# Reading a minibinder's interface with a DUF3572 family protein

The target is a DUF3572 family protein from Sphingomonadales.

Target sequence: MTIPIRESSGPEAKTVALMALSWVLQDEDRAQRLLSLTGLEPDHLRHALGDPAVLASILDFLANHERDLLSASEALDLSPDIIVAARNRLAPPPDEM

Starting binder sequence: MTAKEVLEILKDIGEQIRKVSGESDDETAEIIGMLMGFALKRMKYRMKLPEEELEELKKEFMKDLEKISEKGKKKFLKEFNA

In silico complex, binder last:
Amino acid sequence: MTIPIRESSGPEAKTVALMALSWVLQDEDRAQRLLSLTGLEPDHLRHALGDPAVLASILDFLANHERDLLSASEALDLSPDIIVAARNRLAPPPDEM
Amino acid sequence: MTAKEVLEILKDIGEQIRKVSGESDDETAEIIGMLMGFALKRMKYRMKLPEEELEELKKEFMKDLEKISEKGKKKFLKEFNA
């Protein structure tokens, strides 16, 4: 699978998260794990696709499951670094200082 | 989660990507085309979506992608047929 990554810019963080969600949902076992671990429901996901916190939690799911992260990276033709960077851009800063 | 529920969410995902990307129509269309082609191919083989529903969705995705960019339609077909 080949994604045309670059002519002028890389994919946006929300786009990366939505691509990742699409990949997760296509496998029944992986989708169930996502929903169980995040506490999200299908209707909730449909209403939250623009919410950076929800999108970040989906990328957190991948970042915390190395096998899934690497599989998603291969399937989407996005490096794990790009996926982790997208999570960081969507998540609130961990630091209050 | 049923195949129908997954498919409805995937449609919403595509619409959200269009809203987020607002500017680069060719790159956006290629990303959406790749995701939809990949998703529809996996649904055909792994989730066994009924053929009639699958064909209708294929036509709808191609029509929507063509309005954005011909490159998106080409990418969709490349991924779906690969």

All structures and binding effects here are computed rather than measured, so they may be mistaken.

## The middle of binder helix 1

The Ile13His + Arg42Thr mutant is predicted to bind the target far less avidly than the starting design, which remains the incumbent, the best design so far. The binder's Ile13 originally nestles among target Leu18, Leu21, Ser22 and Leu49, while its Arg42, on helix 2, rests against target Gln26. The mutant cannot be placed reliably on the target, so its contacts are unknown. A polar imidazole plausibly suits those leucines poorly, but either mutation could be responsible.

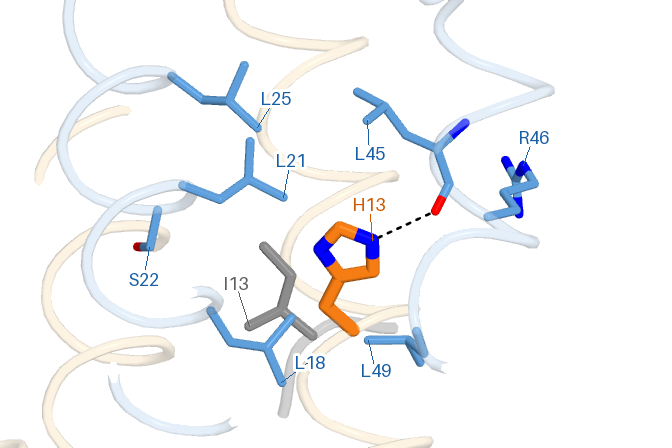
Ile13His, with the old side chain in gray, the new one in orange, and target residues including Leu18, Leu21, Ser22 and Leu49 in blue. Only one of the repeated predictions is pictured each time, with dashes for its possible hydrogen bonds; the discussion ignores those that don't recur across predictions.

Carrying Ile13Leu + Gln16Arg, the design is expected to be a much weaker binder than the incumbent. Binder Gln16 lies a turn beyond Ile13 and shares target Leu18 and Leu49 with it. Again, no dependable binding arrangement emerges. Leucine keeps the hydrophobicity but changes the branching, and arginine brings a charge toward nonpolar surface, so shape or charge could be at fault.

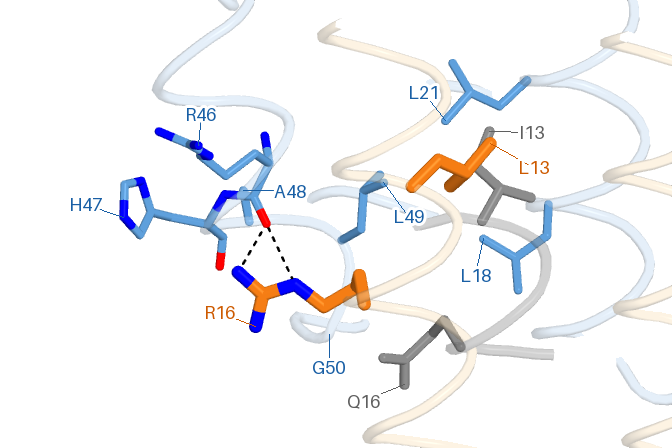
Ile13Leu + Gln16Arg, with target residues including Leu18, Leu21 and Leu49.

Against the target, Ile13Phe + Ala39Gln is predicted to make a far worse binder, again with no trustworthy placement. Both mutations add bulk, one among the target's leucines and the other on helix 2, where Ala39 meets target Gln26. Crowding is a reasonable guess, and the starting design stays.

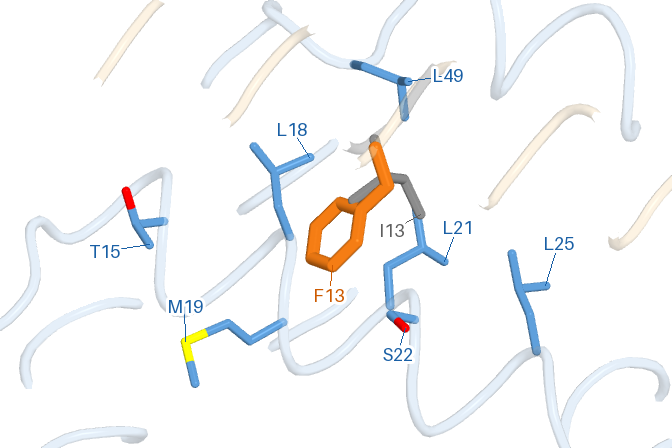
Ile13Phe, overlaid on the incumbent's pose, with target residues including Leu18, Leu21 and Ser22.

Under Leu10Gln, the modelled affinity of this binder moves sharply upward. Leu10 simply lies against Ser22 on a target helix. Gln10 keeps that contact and hydrogen-bonds to both the serine's side chain and its backbone, which suggests that this spot favors a polar partner.

Helix 2 adjusts too. Binder Arg42 gains a hydrogen bond to the backbone of target Gln26 and a salt bridge to target Asp27, while binder Arg46 switches from Asp27 to target Glu28. This mutant becomes the incumbent.

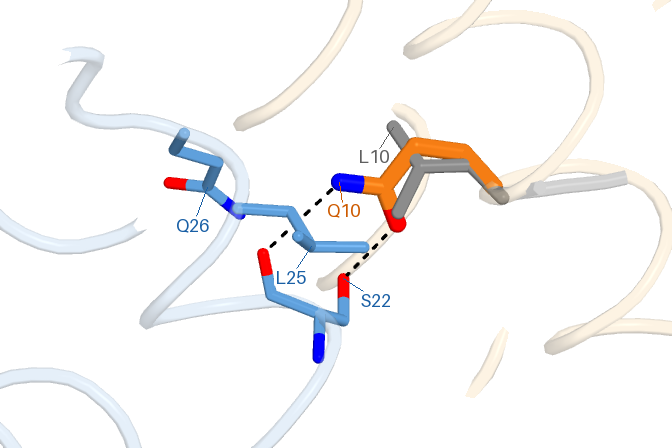
Leu10Gln beside target Ser22, Leu25 and Gln26.

## Binder helix 2, facing target Gln26 and Ala75

The Phe38Arg + Arg42Tyr mutant is predicted to bind more avidly than the incumbent. Phe38 by now only grazes target Gln26 and Ala75, whereas the long, flexible Arg38 donates a hydrogen bond to the Ala75 backbone. Tyr42 gives up the hydrogen bond and salt bridge of Arg42 but stays against target Gln26. The exchange appears favorable overall, although neither mutation can be credited alone. Both join Gln10 in the new incumbent.

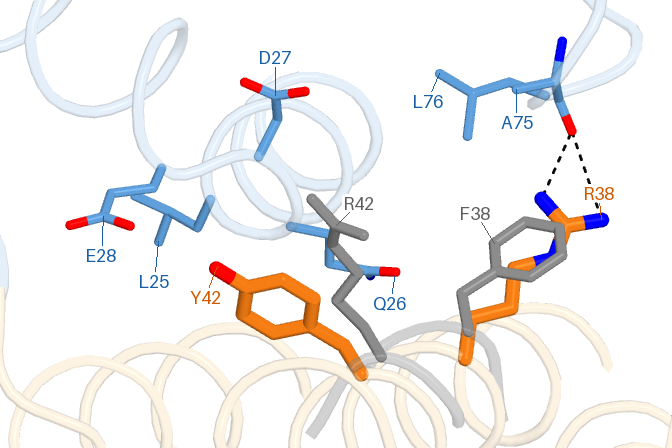
Phe38Arg + Arg42Tyr, with target residues including Gln26, Asp27 and Ala75.

## Along the target helix from Lys14 to Gln26

Carrying Gln10Leu + Ile13Leu, the design is expected to bind much more weakly than the incumbent, and its position on the target is uncertain. Leu10 cannot make glutamine's hydrogen bonds to target Ser22, and Leu13 reshapes the side chain that met target Leu18, Leu21 and Ser22. Undoing Leu10Gln might explain the whole drop, so this discarded pair says little about Leu13 itself.

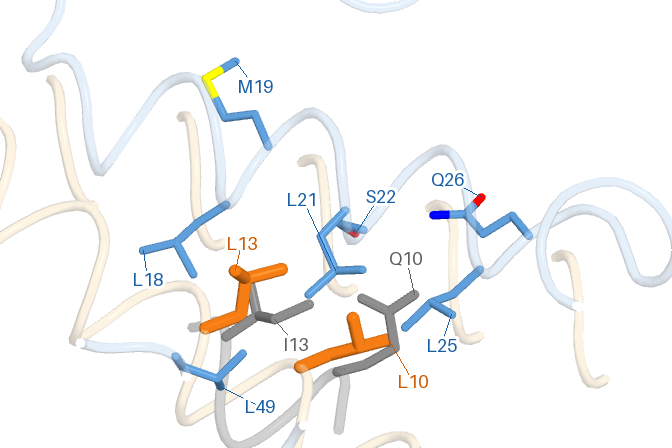
Gln10Leu + Ile13Leu, overlaid on the incumbent's pose, with target residues including Leu18, Leu21 and Ser22.

Against the target, Val20Asn + Tyr42Gln is expected to leave the binder essentially unchanged. Val20 touches target Glu12 and Lys14, while Asn20 hydrogen-bonds to target Thr15 instead. Gln42 sits against target Gln26, as the tyrosine does. A new hydrogen bond need not be a net gain, perhaps because it replaces other contacts and bonds to water. The incumbent stays.

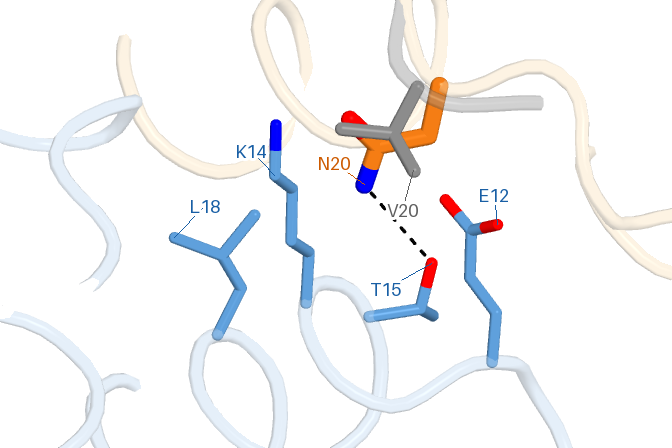
Val20Asn near target Glu12, Lys14, Thr15 and Leu18.

Under Val6Tyr + Gln10Ser, the computed affinity of this binder hardly moves. The short Ser10 keeps no lasting contact with the target, so the hydrogen bonds to Ser22 disappear. A turn away, however, Tyr6 lies against target Leu25 and Gln26 and hydrogen-bonds to the latter, where Val6 only brushed Leu25. The gain may offset the loss, but neither mutation is kept.

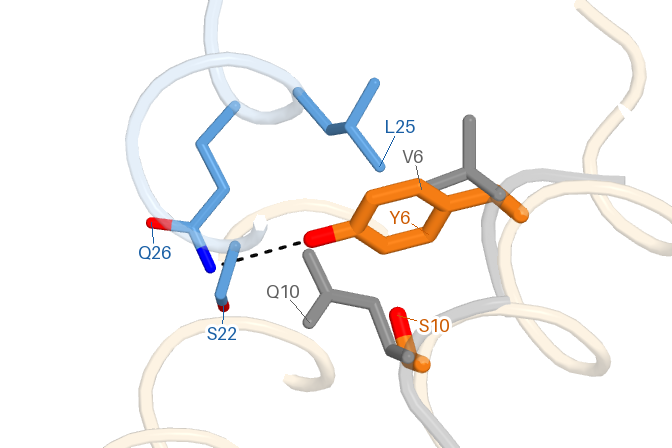
Val6Tyr + Gln10Ser beside target Ser22, Leu25 and Gln26.

## The flanks near target Ala75 and Arg46

Under Arg38Leu, predicted affinity for the target goes down. Leucine's side chain cannot hydrogen-bond to the backbone of target Ala75, and it only skims that residue and Gln26. The position seems to offer too little burial to reward a hydrophobic side chain, and Arg38 stays.

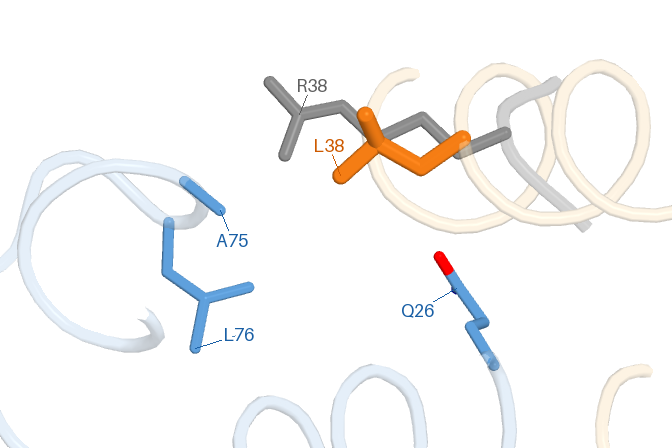
Arg38Leu near target Gln26, Ala75 and Leu76.

The Ile9Val + Gln16Thr mutant is expected to bind about as well as the incumbent. On helix 1, Val9 retains isoleucine's contacts with target Leu25 and Arg46 and trades target Pro42 for Leu45. Thr16 still reaches target Leu18 but lets go of Leu49. These smaller side chains apparently preserve enough packing, though they are not carried forward.

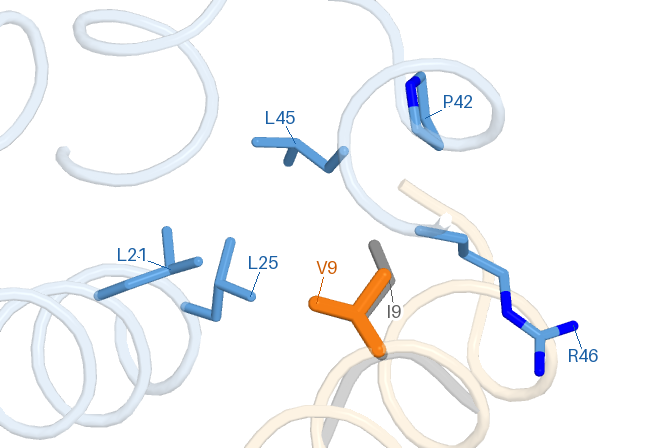
Ile9Val among target Leu21, Leu25, Pro42, Leu45 and Arg46.

## Both binder helices around target Met19 and Ser22

Carrying Gln10His + Ile17His, the design is predicted to be a weaker binder than the incumbent. His10 keeps a hydrogen bond to the side chain of target Ser22 and touches Leu25, but loses the backbone bond. His17 meets target Thr15 and Leu18, just as Ile17 does, though with a more polar surface. Elsewhere, binder Asp12 loses its salt bridge to target Arg46, and binder Arg38 its bond to target Ala75. This mutant alone cannot apportion the cost, and it is set aside.

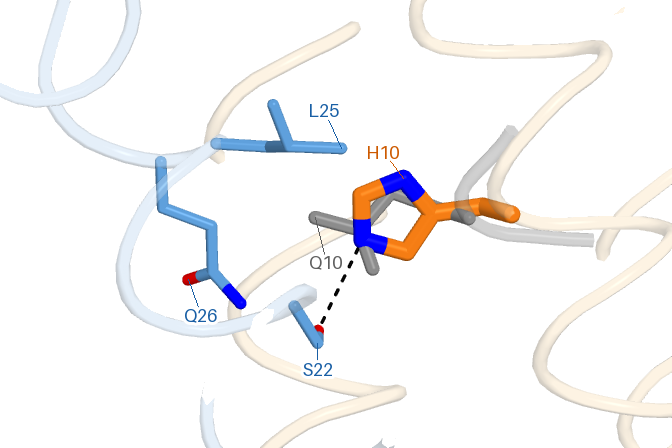
Gln10His, from the double mutant, beside target Ser22, Leu25 and Gln26.

Against the target, Met34Glu + Arg38Lys makes for much the same predicted binding. Met34 has only glancing contact with target Met19 and Leu76, and Glu34 is similarly marginal at Ala75. Lys38 loses arginine's backbone hydrogen bond and merely grazes target Gln26 and Ala75. Leu38 lost that bond too and fared worse, so a long, charged side chain may matter more than the bond itself, unless Glu34 compensates. The incumbent stands.

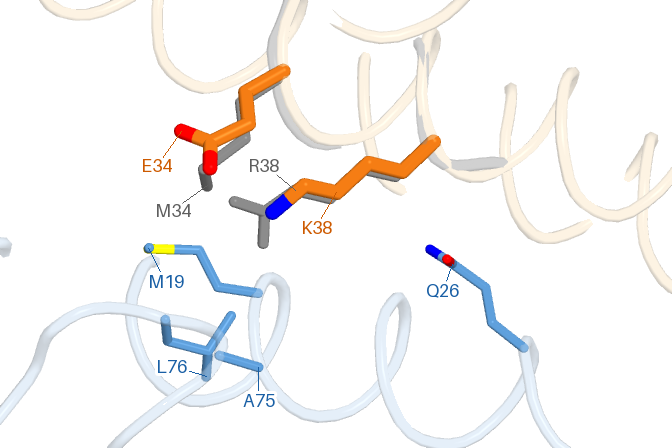
Met34Glu + Arg38Lys near target Met19, Gln26, Ala75 and Leu76.

Under Gln10His alone, the modelled affinity of this binder stays about level. Histidine again lacks glutamine's backbone bond but hydrogen-bonds to the side chain of target Ser22 and touches Leu25. It appears to be an adequate substitute, although Gln10 is retained. The loss with Gln10His + Ile17His therefore points to His17, at least in that pairing, plausibly because a polar ring is a poorer neighbor than isoleucine for target Leu18.

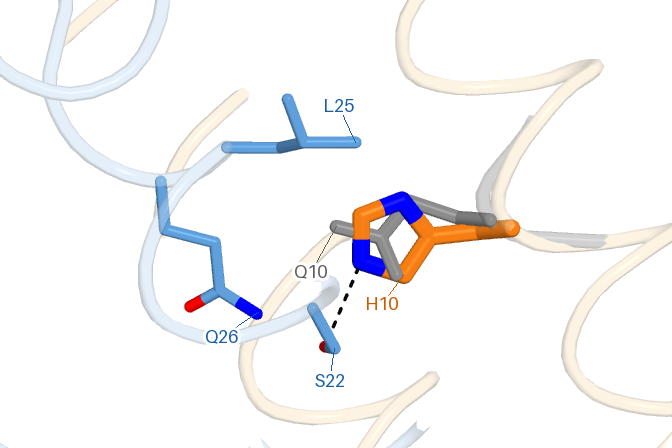
Gln10His on its own, with target Ser22, Leu25 and Gln26.

Under Leu35Gln, affinity for the target is expected to fall. Leu35, on helix 2, rests on target Met19 and Ser22. Gln35 instead touches target Leu76 and hydrogen-bonds to the backbone of Ala75. That bond seemingly fails to repay the lost hydrophobic contact with the methionine, and the leucine stays.

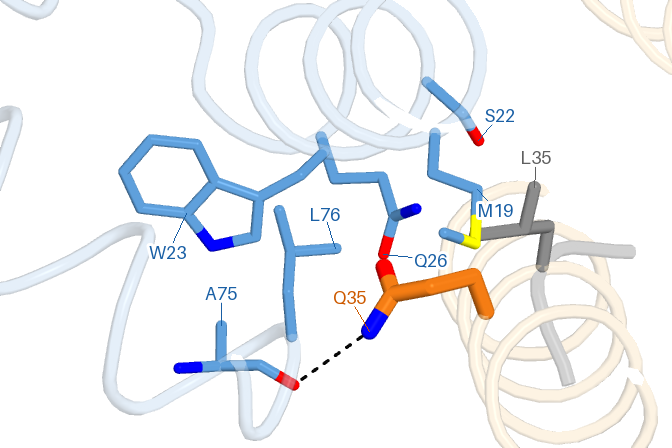
Leu35Gln, with target residues including Met19, Ser22, Ala75 and Leu76.

The Leu35His + Ala39Tyr mutant is predicted to bind less avidly than the incumbent. His35 keeps target Met19 but loses Ser22. Tyr39, despite its size, only exchanges alanine's faint contact with target Gln26 for a faint one with Ser22. The result fits a preference for a nonpolar residue at binder position 35, although the tyrosine may contribute. Neither mutation is adopted.

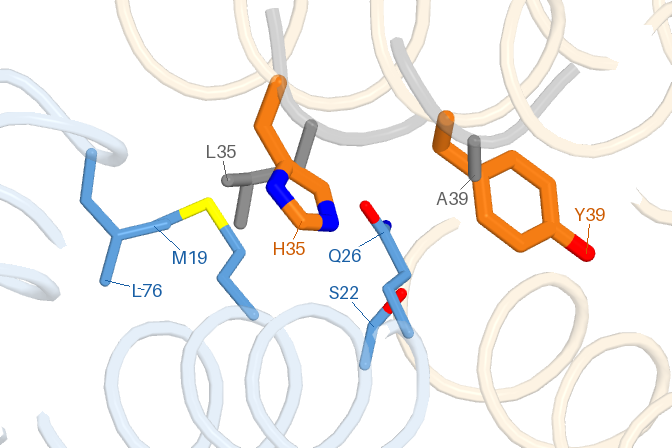
Leu35His + Ala39Tyr, with the incumbent overlaid on the mutant's pose, near target Met19, Ser22, Gln26 and Leu76.

## The edge at target Arg46 and Leu49

Carrying Asp12Ala + Leu57Ile, the design is expected to be a stronger binder than the incumbent. On helix 1, Asp12 forms a salt bridge with target Arg46, whereas Ala12 only brushes that arginine and Leu49. Binder position 57, on helix 3, has no persistent target contact with either side chain. The contacts do not explain the gain, and the two effects cannot be separated. Both mutations are kept.

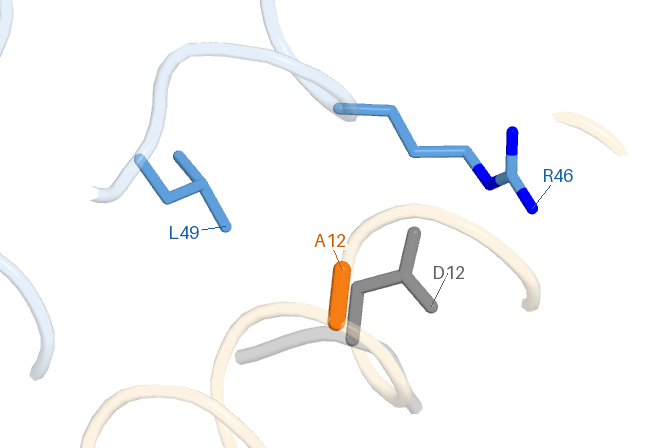
Asp12Ala near target Arg46 and Leu49.

## The whole interface

The best design of the series carries Leu10Gln + Asp12Ala + Phe38Arg + Arg42Tyr + Leu57Ile. It is predicted to bind far better than the starting design, and its interface is modelled with confidence.

Final binder sequence: MTAKEVLEIQKAIGEQIRKVSGESDDETAEIIGMLMGRALKYMKYRMKLPEEELEEIKKEFMKDLEKISEKGKKKFLKEFNA

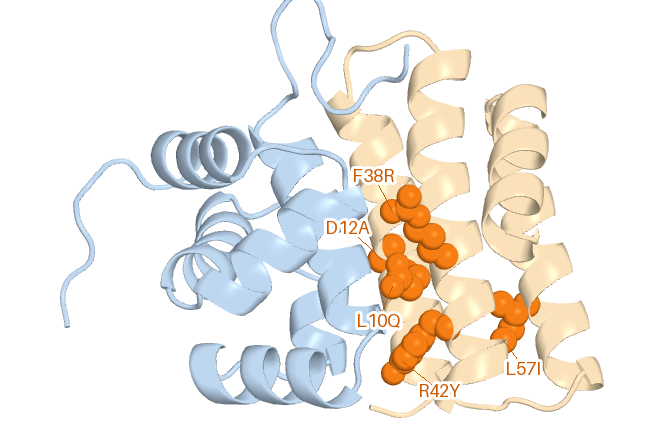
The final complex, with the target in pale blue, the binder in pale orange, and side chains that differ from the start as orange spheres.

The predictions favor a largely hydrophobic face on binder helix 1, with Ile9 against target Leu25, Ile13 among target Leu18, Leu21 and Leu49, and Ile17 against Leu18. Within that face, position 10 does well with a hydrogen-bonding partner for target Ser22, either glutamine or histidine. On helix 2, they favor leucine at position 35 against target Met19 and a long, positively charged residue at position 38 near target Ala75. Binder positions 20, 34 and 42 look more forgiving, and smaller residues pass at 9 and 16, although that evidence comes from paired mutations.

The same predictions argue against leucine at binder positions 10 and 38, histidine at 17, and polar replacements at 35. They also favor leaving Ile13 alone: although it is never changed in isolation, every mutant that replaces it is expected to bind far worse.